# Fitting a minibinder to a Mycobacteriales oxidase

How does a small protein grip a surface that mixes charged, polar and oily groups? The site on our target, an oxidase from Mycobacteriales, sets arginines beside aromatic rings and loops rich in serine and threonine. Covering such a surface displaces water, and a binder has to repay that cost with contacts of its own.

The target sequence: MFTYFNRCSNLRLETVKPMTTTTRDVAAFKRAVGHFPTGLTIVTAHHGATPVGMTLQSFMSLSLDPMLIALAVARTSTTWPLIEPTGSFAVNILAGHHHSLARRFAVRSENRFESVEYTTSRAGNPVFTDSVAWLDCRTHRIVDGGDHWIVMADVIEIGGAPDDTAEPALVFFRSRFHRTTTPHPEEGTP

The starting minibinder, 65 residues long: MTEEEKQLIEKAREMLENGEDLPEEIQDALEQIAEDNDKVVYFIDLDNPNGGPDMFVMVDKEDEQ

Modelled complex:
Amino acid sequence: MFTYFNRCSNLRLETVKPMTTTTRDVAAFKRAVGHFPTGLTIVTAHHGATPVGMTLQSFMSLSLDPMLIALAVARTSTTWPLIEPTGSFAVNILAGHHHSLARRFAVRSENRFESVEYTTSRAGNPVFTDSVAWLDCRTHRIVDGGDHWIVMADVIEIGGAPDDTAEPALVFFRSRFHRTTTPHPEEGTP
Amino acid sequence: MTEEEKQLIEKAREMLENGEDLPEEIQDALEQIAEDNDKVVYFIDLDNPNGGPDMFVMVDKEDEQ
Repeated sequence: MFTYFNRCSNLRLETVKPMTTTTRDVAAFKRAVGHFPTGLTIVTAHHGATPVGMTLQSFMSLSLDPMLIALAVARTSTTWPLIEPTGSFAVNILAGHHHSLARRFAVRSENRFESVEYTTSRAGNPVFTDSVAWLDCRTHRIVDGGDHWIVMADVIEIGGAPDDTAEPALVFFRSRFHRTTTPHPEEGTP
Repeated sequence: MTEEEKQLIEKAREMLENGEDLPEEIQDALEQIAEDNDKVVYFIDLDNPNGGPDMFVMVDKEDEQ
């Protein structure tokens, strides 16, 4: 295919060291995947009468028919065990103005729902109606994902902020919160 | 905020961007910097199975509830 050749014949020829680059260590892996920007969600449910929730980065749409999404949830999550037995939860896709809410649901020792405004989906899950979108979900299947569970869920209700708002989405990229900006200009310049 | 404090904050952010865990001594230092400057630091866990923070933010104390 394409090759970059060293034209100089003088050098070369090193004894190959047994050390490879450490491209497969955990730090290298986390750095690499951190270059993939994502949205952010808060997964919410009721545990008995108590609302619970957690900020979650690992969300993807999965299927149109059946209508499925997928989450990746760490096996060490202290919130997921409160949600899992119900089989019911909402996924709130966050707007740029939700950066402090995302923080609140990602910090361990806080009362997460104190003074937080929310409403209730038809299935009874807390939702933040000013989310870019929210998805009311029922667990479809949970599979092993190493140190995570892969949770697939049916989408049973959809909502979110009014259609005519141009609200930025919240983004996680390289260990910082960001927001989407204006769309890429598709027109040529003058 | 002193130059030494700013440099430590930047180093901690670079560590996280490079996929490194944030050592407890650095977390403790960030907490001290926040207190010295009338702020609170939050260590944010976005579902890290090893328990370390994935990012941190410092905010003014009056924004804390």

Every structure and every change in binding here is computed, and none has been checked by measurement. Each step makes one or more substitutions in the parent sequence, meaning the best binder so far.

## The strands and nearby loops

Step 1 changes Y to I at position 42 and V to F at position 59. In the binder's first strand, Y42 rests against target R103 and V107; in the second, V59 only grazes R103. Keep or toss, binding-wise?

Prediction: Toss; computed binding worsens sharply. The variant cannot be placed reliably on the target, so we have no new contacts to read. Losing the tyrosine's broad face or crowding in a phenylalanine could each be responsible.

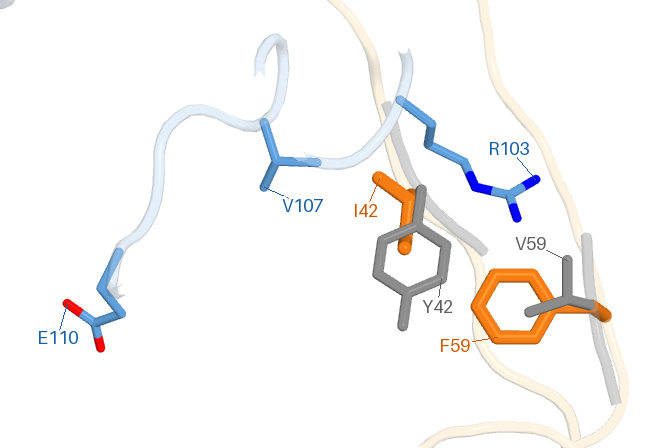
Y to I at position 42 and V to F at position 59, with old side chains gray, new ones orange, and target R103, V107 and E110 blue. Each close-up shows one of several predicted models, with close polar atoms joined by dashes; the description keeps to bonds found in a majority of the models.

Step 2 changes E to L at position 20 and M to A at position 55. Binder loop residue E20 brushes target A27, while M55, in the second strand, lies against target F172, S175, R176 and F177. How is binding affected?

Prediction: Positively, in the model, and this becomes the parent sequence. Binder L20 still only brushes A27. A55 retains just target F172, but binder V57 now reaches target F177. A smaller residue may let the strand settle better, though this step alone cannot apportion credit.

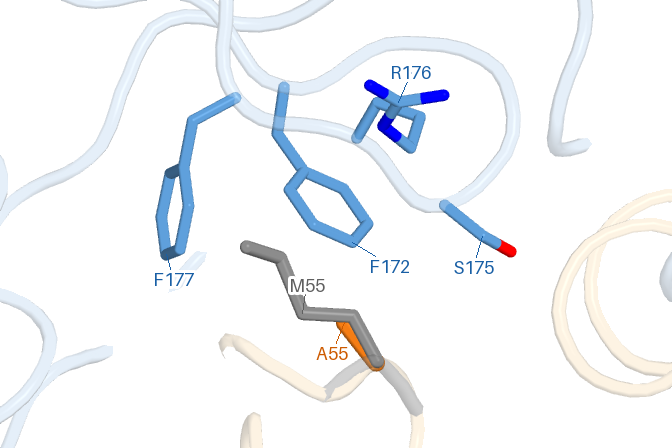
M to A at position 55, beside target F172, S175, R176 and F177.

Step 3 changes D to Y at position 47, in the loop between the strands. The aspartate sits against target L56, V73 and A74 and hydrogen-bonds to the A74 backbone. Is this variant worth pursuing for binding?

Prediction: No, it is expected to bind worse. The tyrosine gives up those contacts for a backbone hydrogen bond with target H148. Its ring is probably too large for the aspartate's niche.

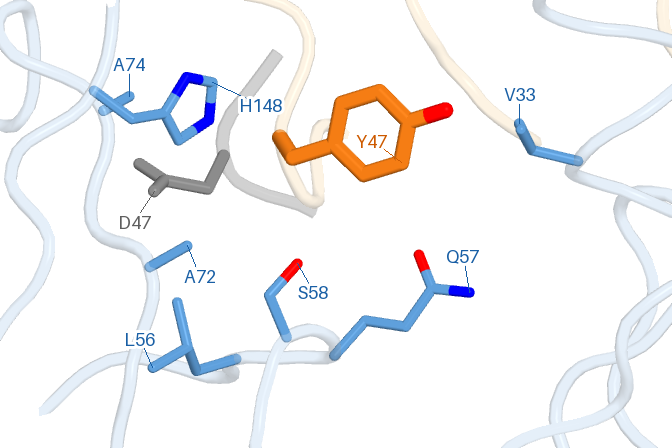
D to Y at position 47, among target residues including L56, A74 and H148.

Step 4 changes V to E at position 57, where the second-strand valine leans on target F177. What does this do to binding?

Prediction: It strengthens modelled binding, and we carry it forward. The glutamate keeps the F177 contact, lies along target H99 and R103, hydrogen-bonds to the histidine and forms a salt bridge with the arginine. Its carbon stem seems to do the valine's job while its charged tip reaches polar partners.

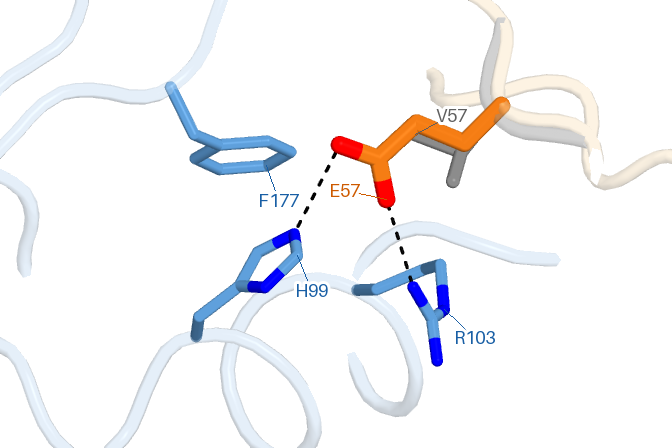
V to E at position 57 with target H99, R103 and F177, the old binder laid onto the new pose.

Step 5 changes L to F at position 20 and I to T at position 44. Binder L20 skims target V16 and A27; I44, in the first strand, presses against target R103 and F177. Is binding impaired?

Prediction: Yes, computed binding is impaired. Binder F20 makes fuller contact with A27, but T44 trades its partners for target A106, and binder E57 stops lying along R103. The isoleucine may support that whole cluster, although the phenylalanine could share the blame.

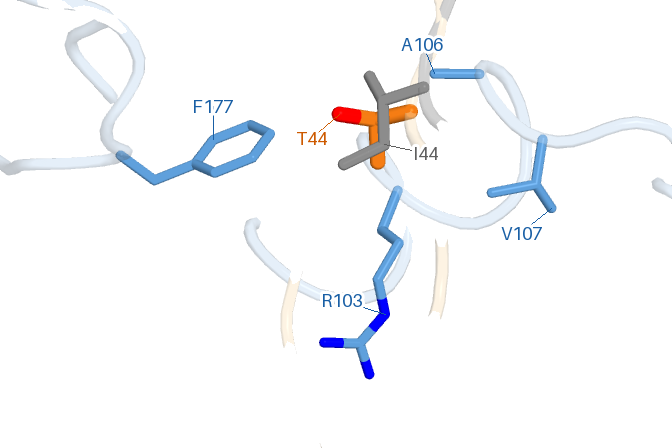
I to T at position 44, near target R103, A106, V107 and F177.

## The binder's loops

Step 6 changes L to D at position 20, where the leucine makes only glancing contact with target V16 and A27. How does this change binding?

Prediction: It leaves modelled binding about as is, and the parent sequence stays. The pose shifts, yet the aspartate merely grazes A27. With so little contact, the difference between oily and charged probably matters little.

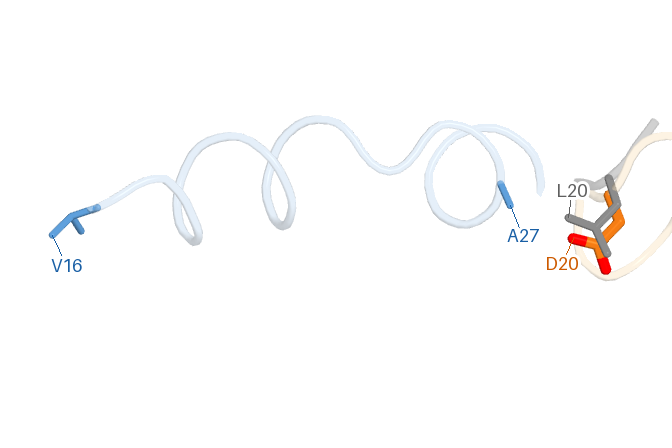
L to D at position 20, near target V16 and A27.

Step 7 changes N to D at position 48 and P to S at position 49. Binder N48 scarcely reaches target T76; P49 has a backbone hydrogen bond with T76 and rests on target D147 and H148. For binding, do we keep or toss the pair?

Prediction: Keep; computed binding improves, giving a new parent sequence. In a shifted pose, binder D48 nestles against target M54 and S77, hydrogen-bonds to S77, T79 and the backbone of T78 and T79, and forms a salt bridge with R112. Binder S49 retains the T76 bond.

Nearby, binder L46 leaves target T55 to contact Q57 and pair backbones with it, while binder D47 exchanges target L56 and V73 for a hydrogen bond to H148. Hydroxyls, backbone amides and an arginine make a natural home for a carboxylate, which may explain the gain, though both substitutions arrive together.

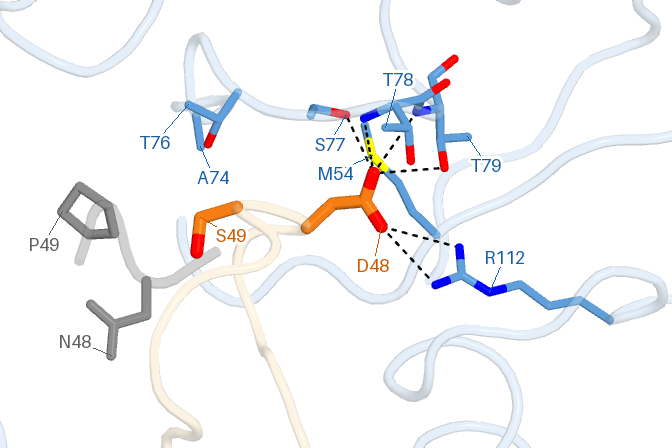
N to D at position 48 and P to S at position 49 with target M54, T76 through T79 and R112, the old binder laid onto the new pose.

Step 8 changes L to E at position 20, restoring the starting residue where leucine lightly touches target A27. How is binding affected?

Prediction: It isn't, really, in the model, so leucine stays. The glutamate touches A27 just as lightly. This reversal suggests that the gain in step 2 comes from the alanine at binder position 55.

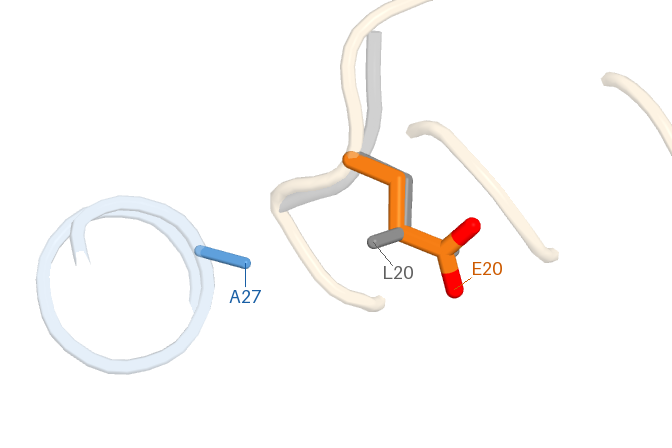
L to E at position 20, beside target A27.

## The end of the first helix

Step 9 changes N to Q at position 18 and G to K at position 19. Binder N18 ends the helix against target R31, and G19, just beyond, skims target A27, K30 and R31. Is this variant worth pursuing?

Prediction: No, it is expected to bind far worse. Binder Q18 all but loses R31, while K19 lies against K30 and R31. Like charges may repel, the turn may need glycine, or the lost asparagine contact may matter; the pair cannot tell us which.

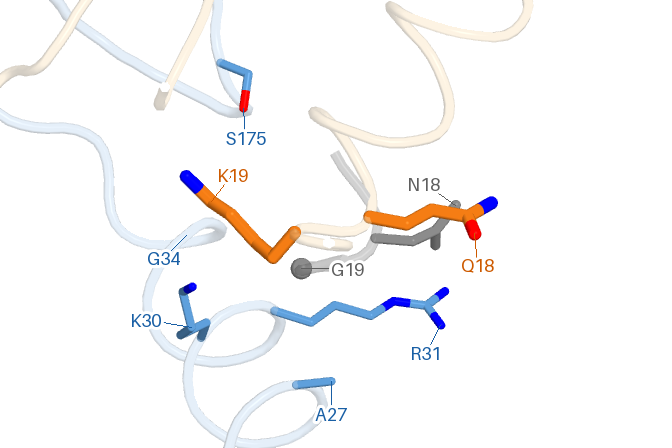
N to Q at position 18 and G to K at position 19, near target A27, K30 and R31.

Step 10 changes E to G at position 17 and F to M at position 43. The binder's helical E17 lies along target R174 in a salt bridge; F43, in the first strand, hardly meets target A106 and V107. What does the pair do to binding?

Prediction: It weakens computed binding. Binder G17 loses R174 and only brushes target R31 and S175, while M43 remains peripheral. The missing side chain and glycine's poor support for helices are plausible causes, but an effect of methionine on the binder's fold remains possible.

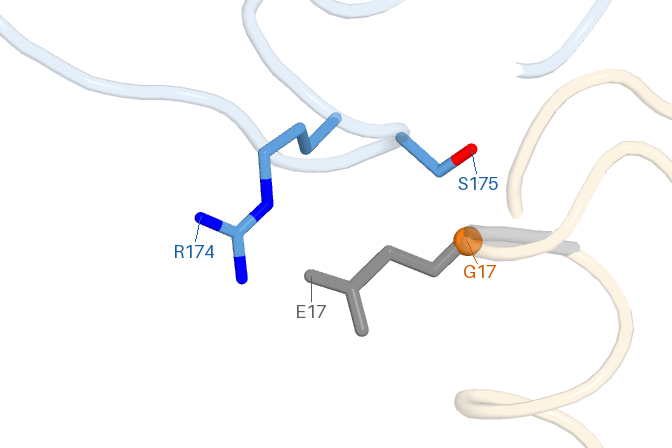
E to G at position 17, beside target R174 and S175.

## Around the target's basic residues

Step 11 changes D to E at both positions 21 and 48. Binder loop residue D21 forms a salt bridge with target K30; D48 engages target M54, S77 through T79, and R112. Is binding impaired by the longer acids?

Prediction: No, modelled binding is preserved, and the parent sequence stands. Binder E48 holds the same partners, with some rearrangement of the contacts at neighbouring L46 and D47. Binder E21 has no lasting contact. Apparently the target loop accepts either acid, and the K30 salt bridge is dispensable here.

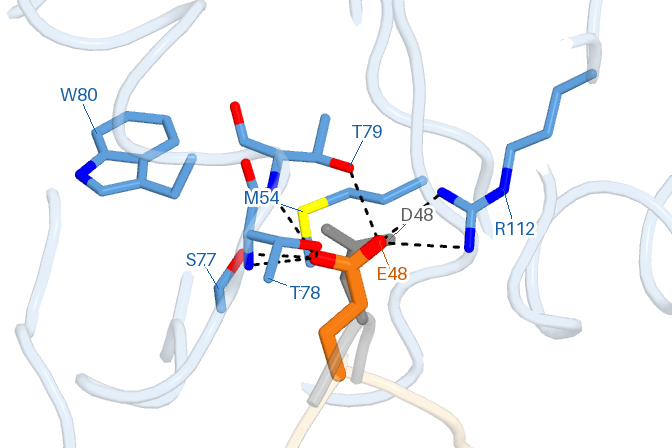
D to E at position 48, with target M54, S77 through W80, and R112.

Step 12 changes D to S at position 48, replacing the aspartate that bonds to target S77 through T79 and R112. Briefly, how does this change binding?

Prediction: It erodes computed binding. The pose shifts, and the serine only grazes target Q57 and H148. Binder L46 and D47 return to earlier partners, and S49 loses its bond to target T76. Serine is probably too short, and lacks the charge, to hold this network, which supports a role for the aspartate in step 7.

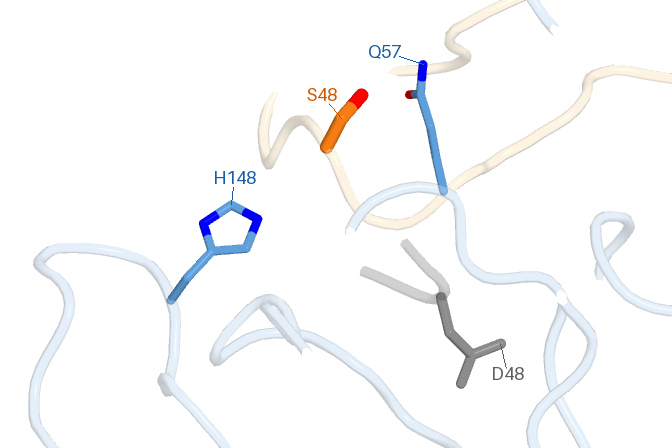
D to S at position 48 with target Q57 and H148, the old binder laid onto the new pose.

Step 13 changes R to N at position 13 and Q to E at position 65. The binder's helical R13 rests against target R176 despite their like charges, and terminal Q65 brushes target R104. Keep or toss?

Prediction: Either; modelled binding is essentially unaffected, and the parent sequence stays. Binder N13 scarcely reaches R176, and E65 finds no stable partner. Relief from repulsion may be offset by lost contact, or both positions may simply contribute little.

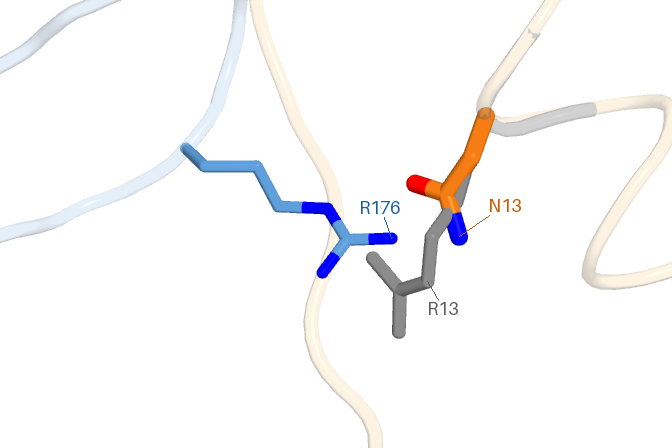
R to N at position 13, beside target R176.

Step 14 changes E to Y at position 57. The glutamate touches target H99, R103 and F177, with a hydrogen bond to the first and a salt bridge to the second. How is binding affected?

Prediction: Negatively, and by a large computed margin. The tyrosine contacts F177 and hydrogen-bonds to its backbone, but abandons H99 and R103, and binder I44 loses F177. Valine also lacks the polar bonds, but the ring may add a further cost by disturbing its neighbour's packing.

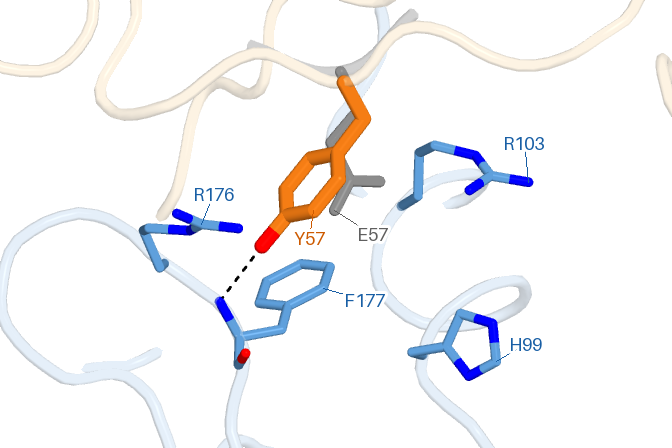
E to Y at position 57, with target H99, R103, R176 and F177.

## The surface near target K30 and S175

Step 15 changes L to S at position 16 and D to W at position 21. The binder's helical L16 makes a backbone hydrogen bond with target S175, and D21 pairs with target K30. Is this variant worth pursuing for binding?

Prediction: No, it is expected to bind much worse. Binder S16 keeps the backbone bond, and W21 lies against K30 without a salt bridge. Elsewhere, binder D48 gains bonds to target T78, but binder E17, L46 and S49 each lose an interaction. Since step 11 tolerates losing the salt bridge, likelier causes are tryptophan's bulk or a helix less well supported without leucine.

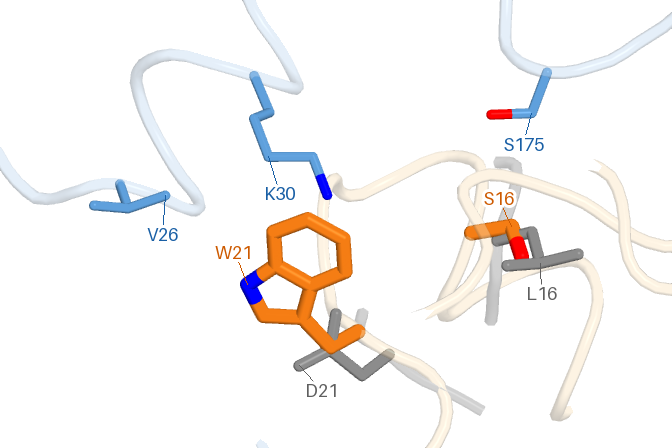
L to S at position 16 and D to W at position 21, near target V26, K30 and S175.

Step 16 changes E to Q at position 17, where the glutamate both lies along target R174 and pairs with its charge. What does this do to binding?

Prediction: Nothing notable; computed binding holds steady, and glutamate stays. The glutamine still lies along R174 and hydrogen-bonds to its backbone, while binder D47 gains contact with target A74. Read beside step 10, this suggests that reaching R174 matters more than carrying a charge.

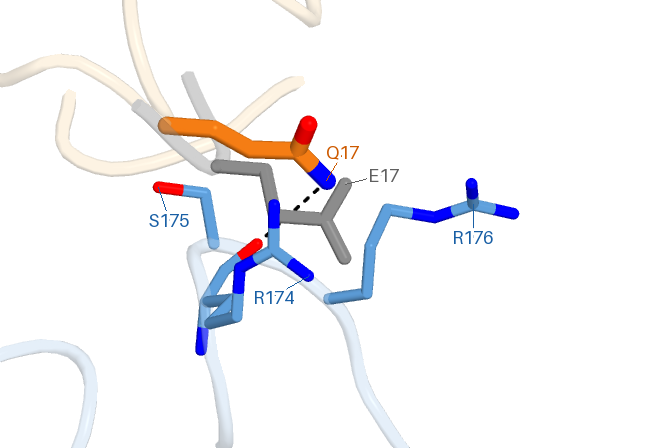
E to Q at position 17, with target R174, S175 and R176.

Step 17 changes D to E at position 54, a second-strand residue in faint contact with target F172 and S175. Is binding impaired?

Prediction: No, it is preserved in the model, and the parent sequence is unchanged. The glutamate makes a backbone hydrogen bond with S175. Such a bond needs no particular side chain, which may be why extra length brings nothing.

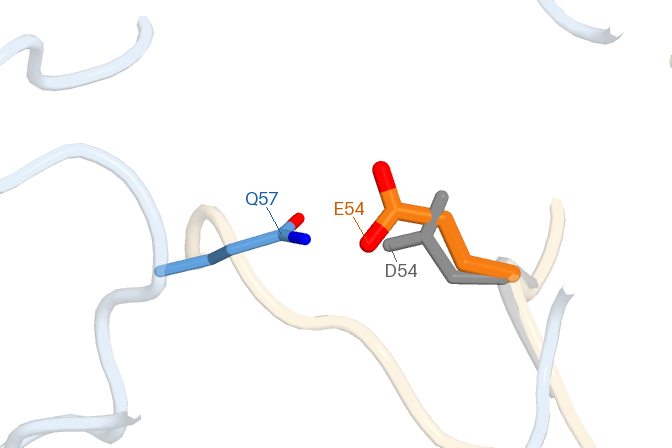
D to E at position 54, shown with target Q57.

Step 18 changes G to N at position 19, where the glycine just beyond the helix skims target A27, K30 and R31. How does binding change?

Prediction: The substitution erodes modelled binding, so glycine stays. The asparagine rests against K30 and R31 and hydrogen-bonds to the K30 backbone, so the contacts do not explain the loss. Perhaps this turn needs backbone angles that glycine adopts most easily, which would also fit step 9.

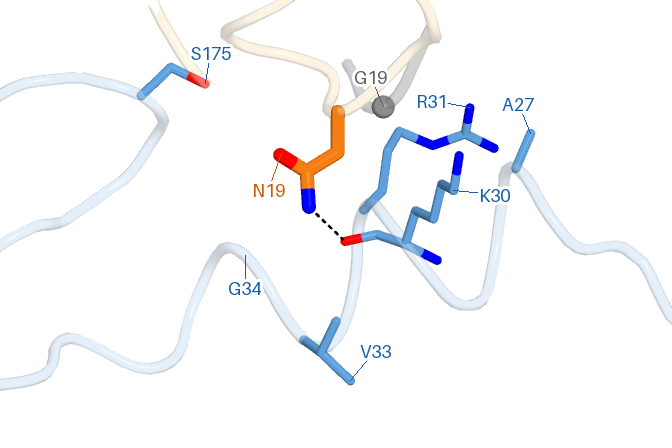
G to N at position 19, among target residues including A27, K30 and R31.

## The whole interface

The best design is the one from step 7, with a confidently modelled interface and far better predicted binding than the start. It carries E to L at position 20, N to D at position 48, P to S at position 49, M to A at position 55 and V to E at position 57.

Its sequence: MTEEEKQLIEKAREMLENGLDLPEEIQDALEQIAEDNDKVVYFIDLDDSNGGPDAFEMVDKEDEQ

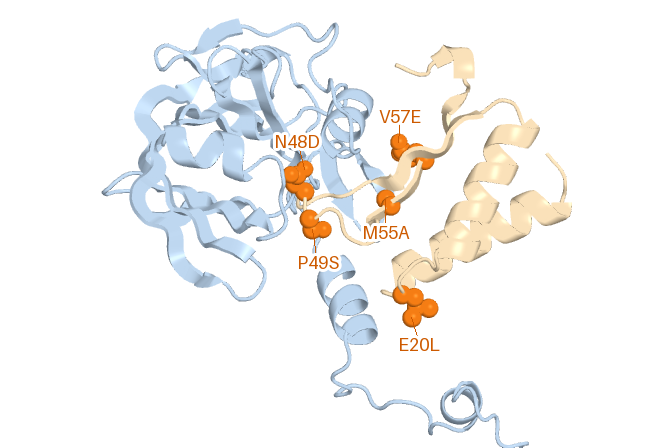
The final complex, with the target pale blue, the binder pale orange and side chains that differ from the start as orange spheres.

So what does this target want? The predictions favor acids placed where a positive charge and hydrogen-bond donors meet: glutamate at binder position 57, facing target H99 and R103, and aspartate or glutamate at position 48, facing target S77 through T79 and R112. Acids at peripheral binder positions, such as 20 and 65, bring no evident gain.

Around these anchors, the favored design keeps binder Y42 and I44 as aromatic and oily cover for target R103, V107 and F177, and binder L46 against target L40, Q57 and F172. The predictions also favor a small residue at binder position 55, a compact aspartate at 47, glycine at 19, and glutamate or glutamine at 17 to reach target R174.

They argue against tyrosine at binder positions 47 and 57 and against replacing G19. Binder L16, N18, Y42 and I44 also deserve caution, although each is changed only alongside another residue. As position 19 shows, added contacts can still come with weaker predicted binding.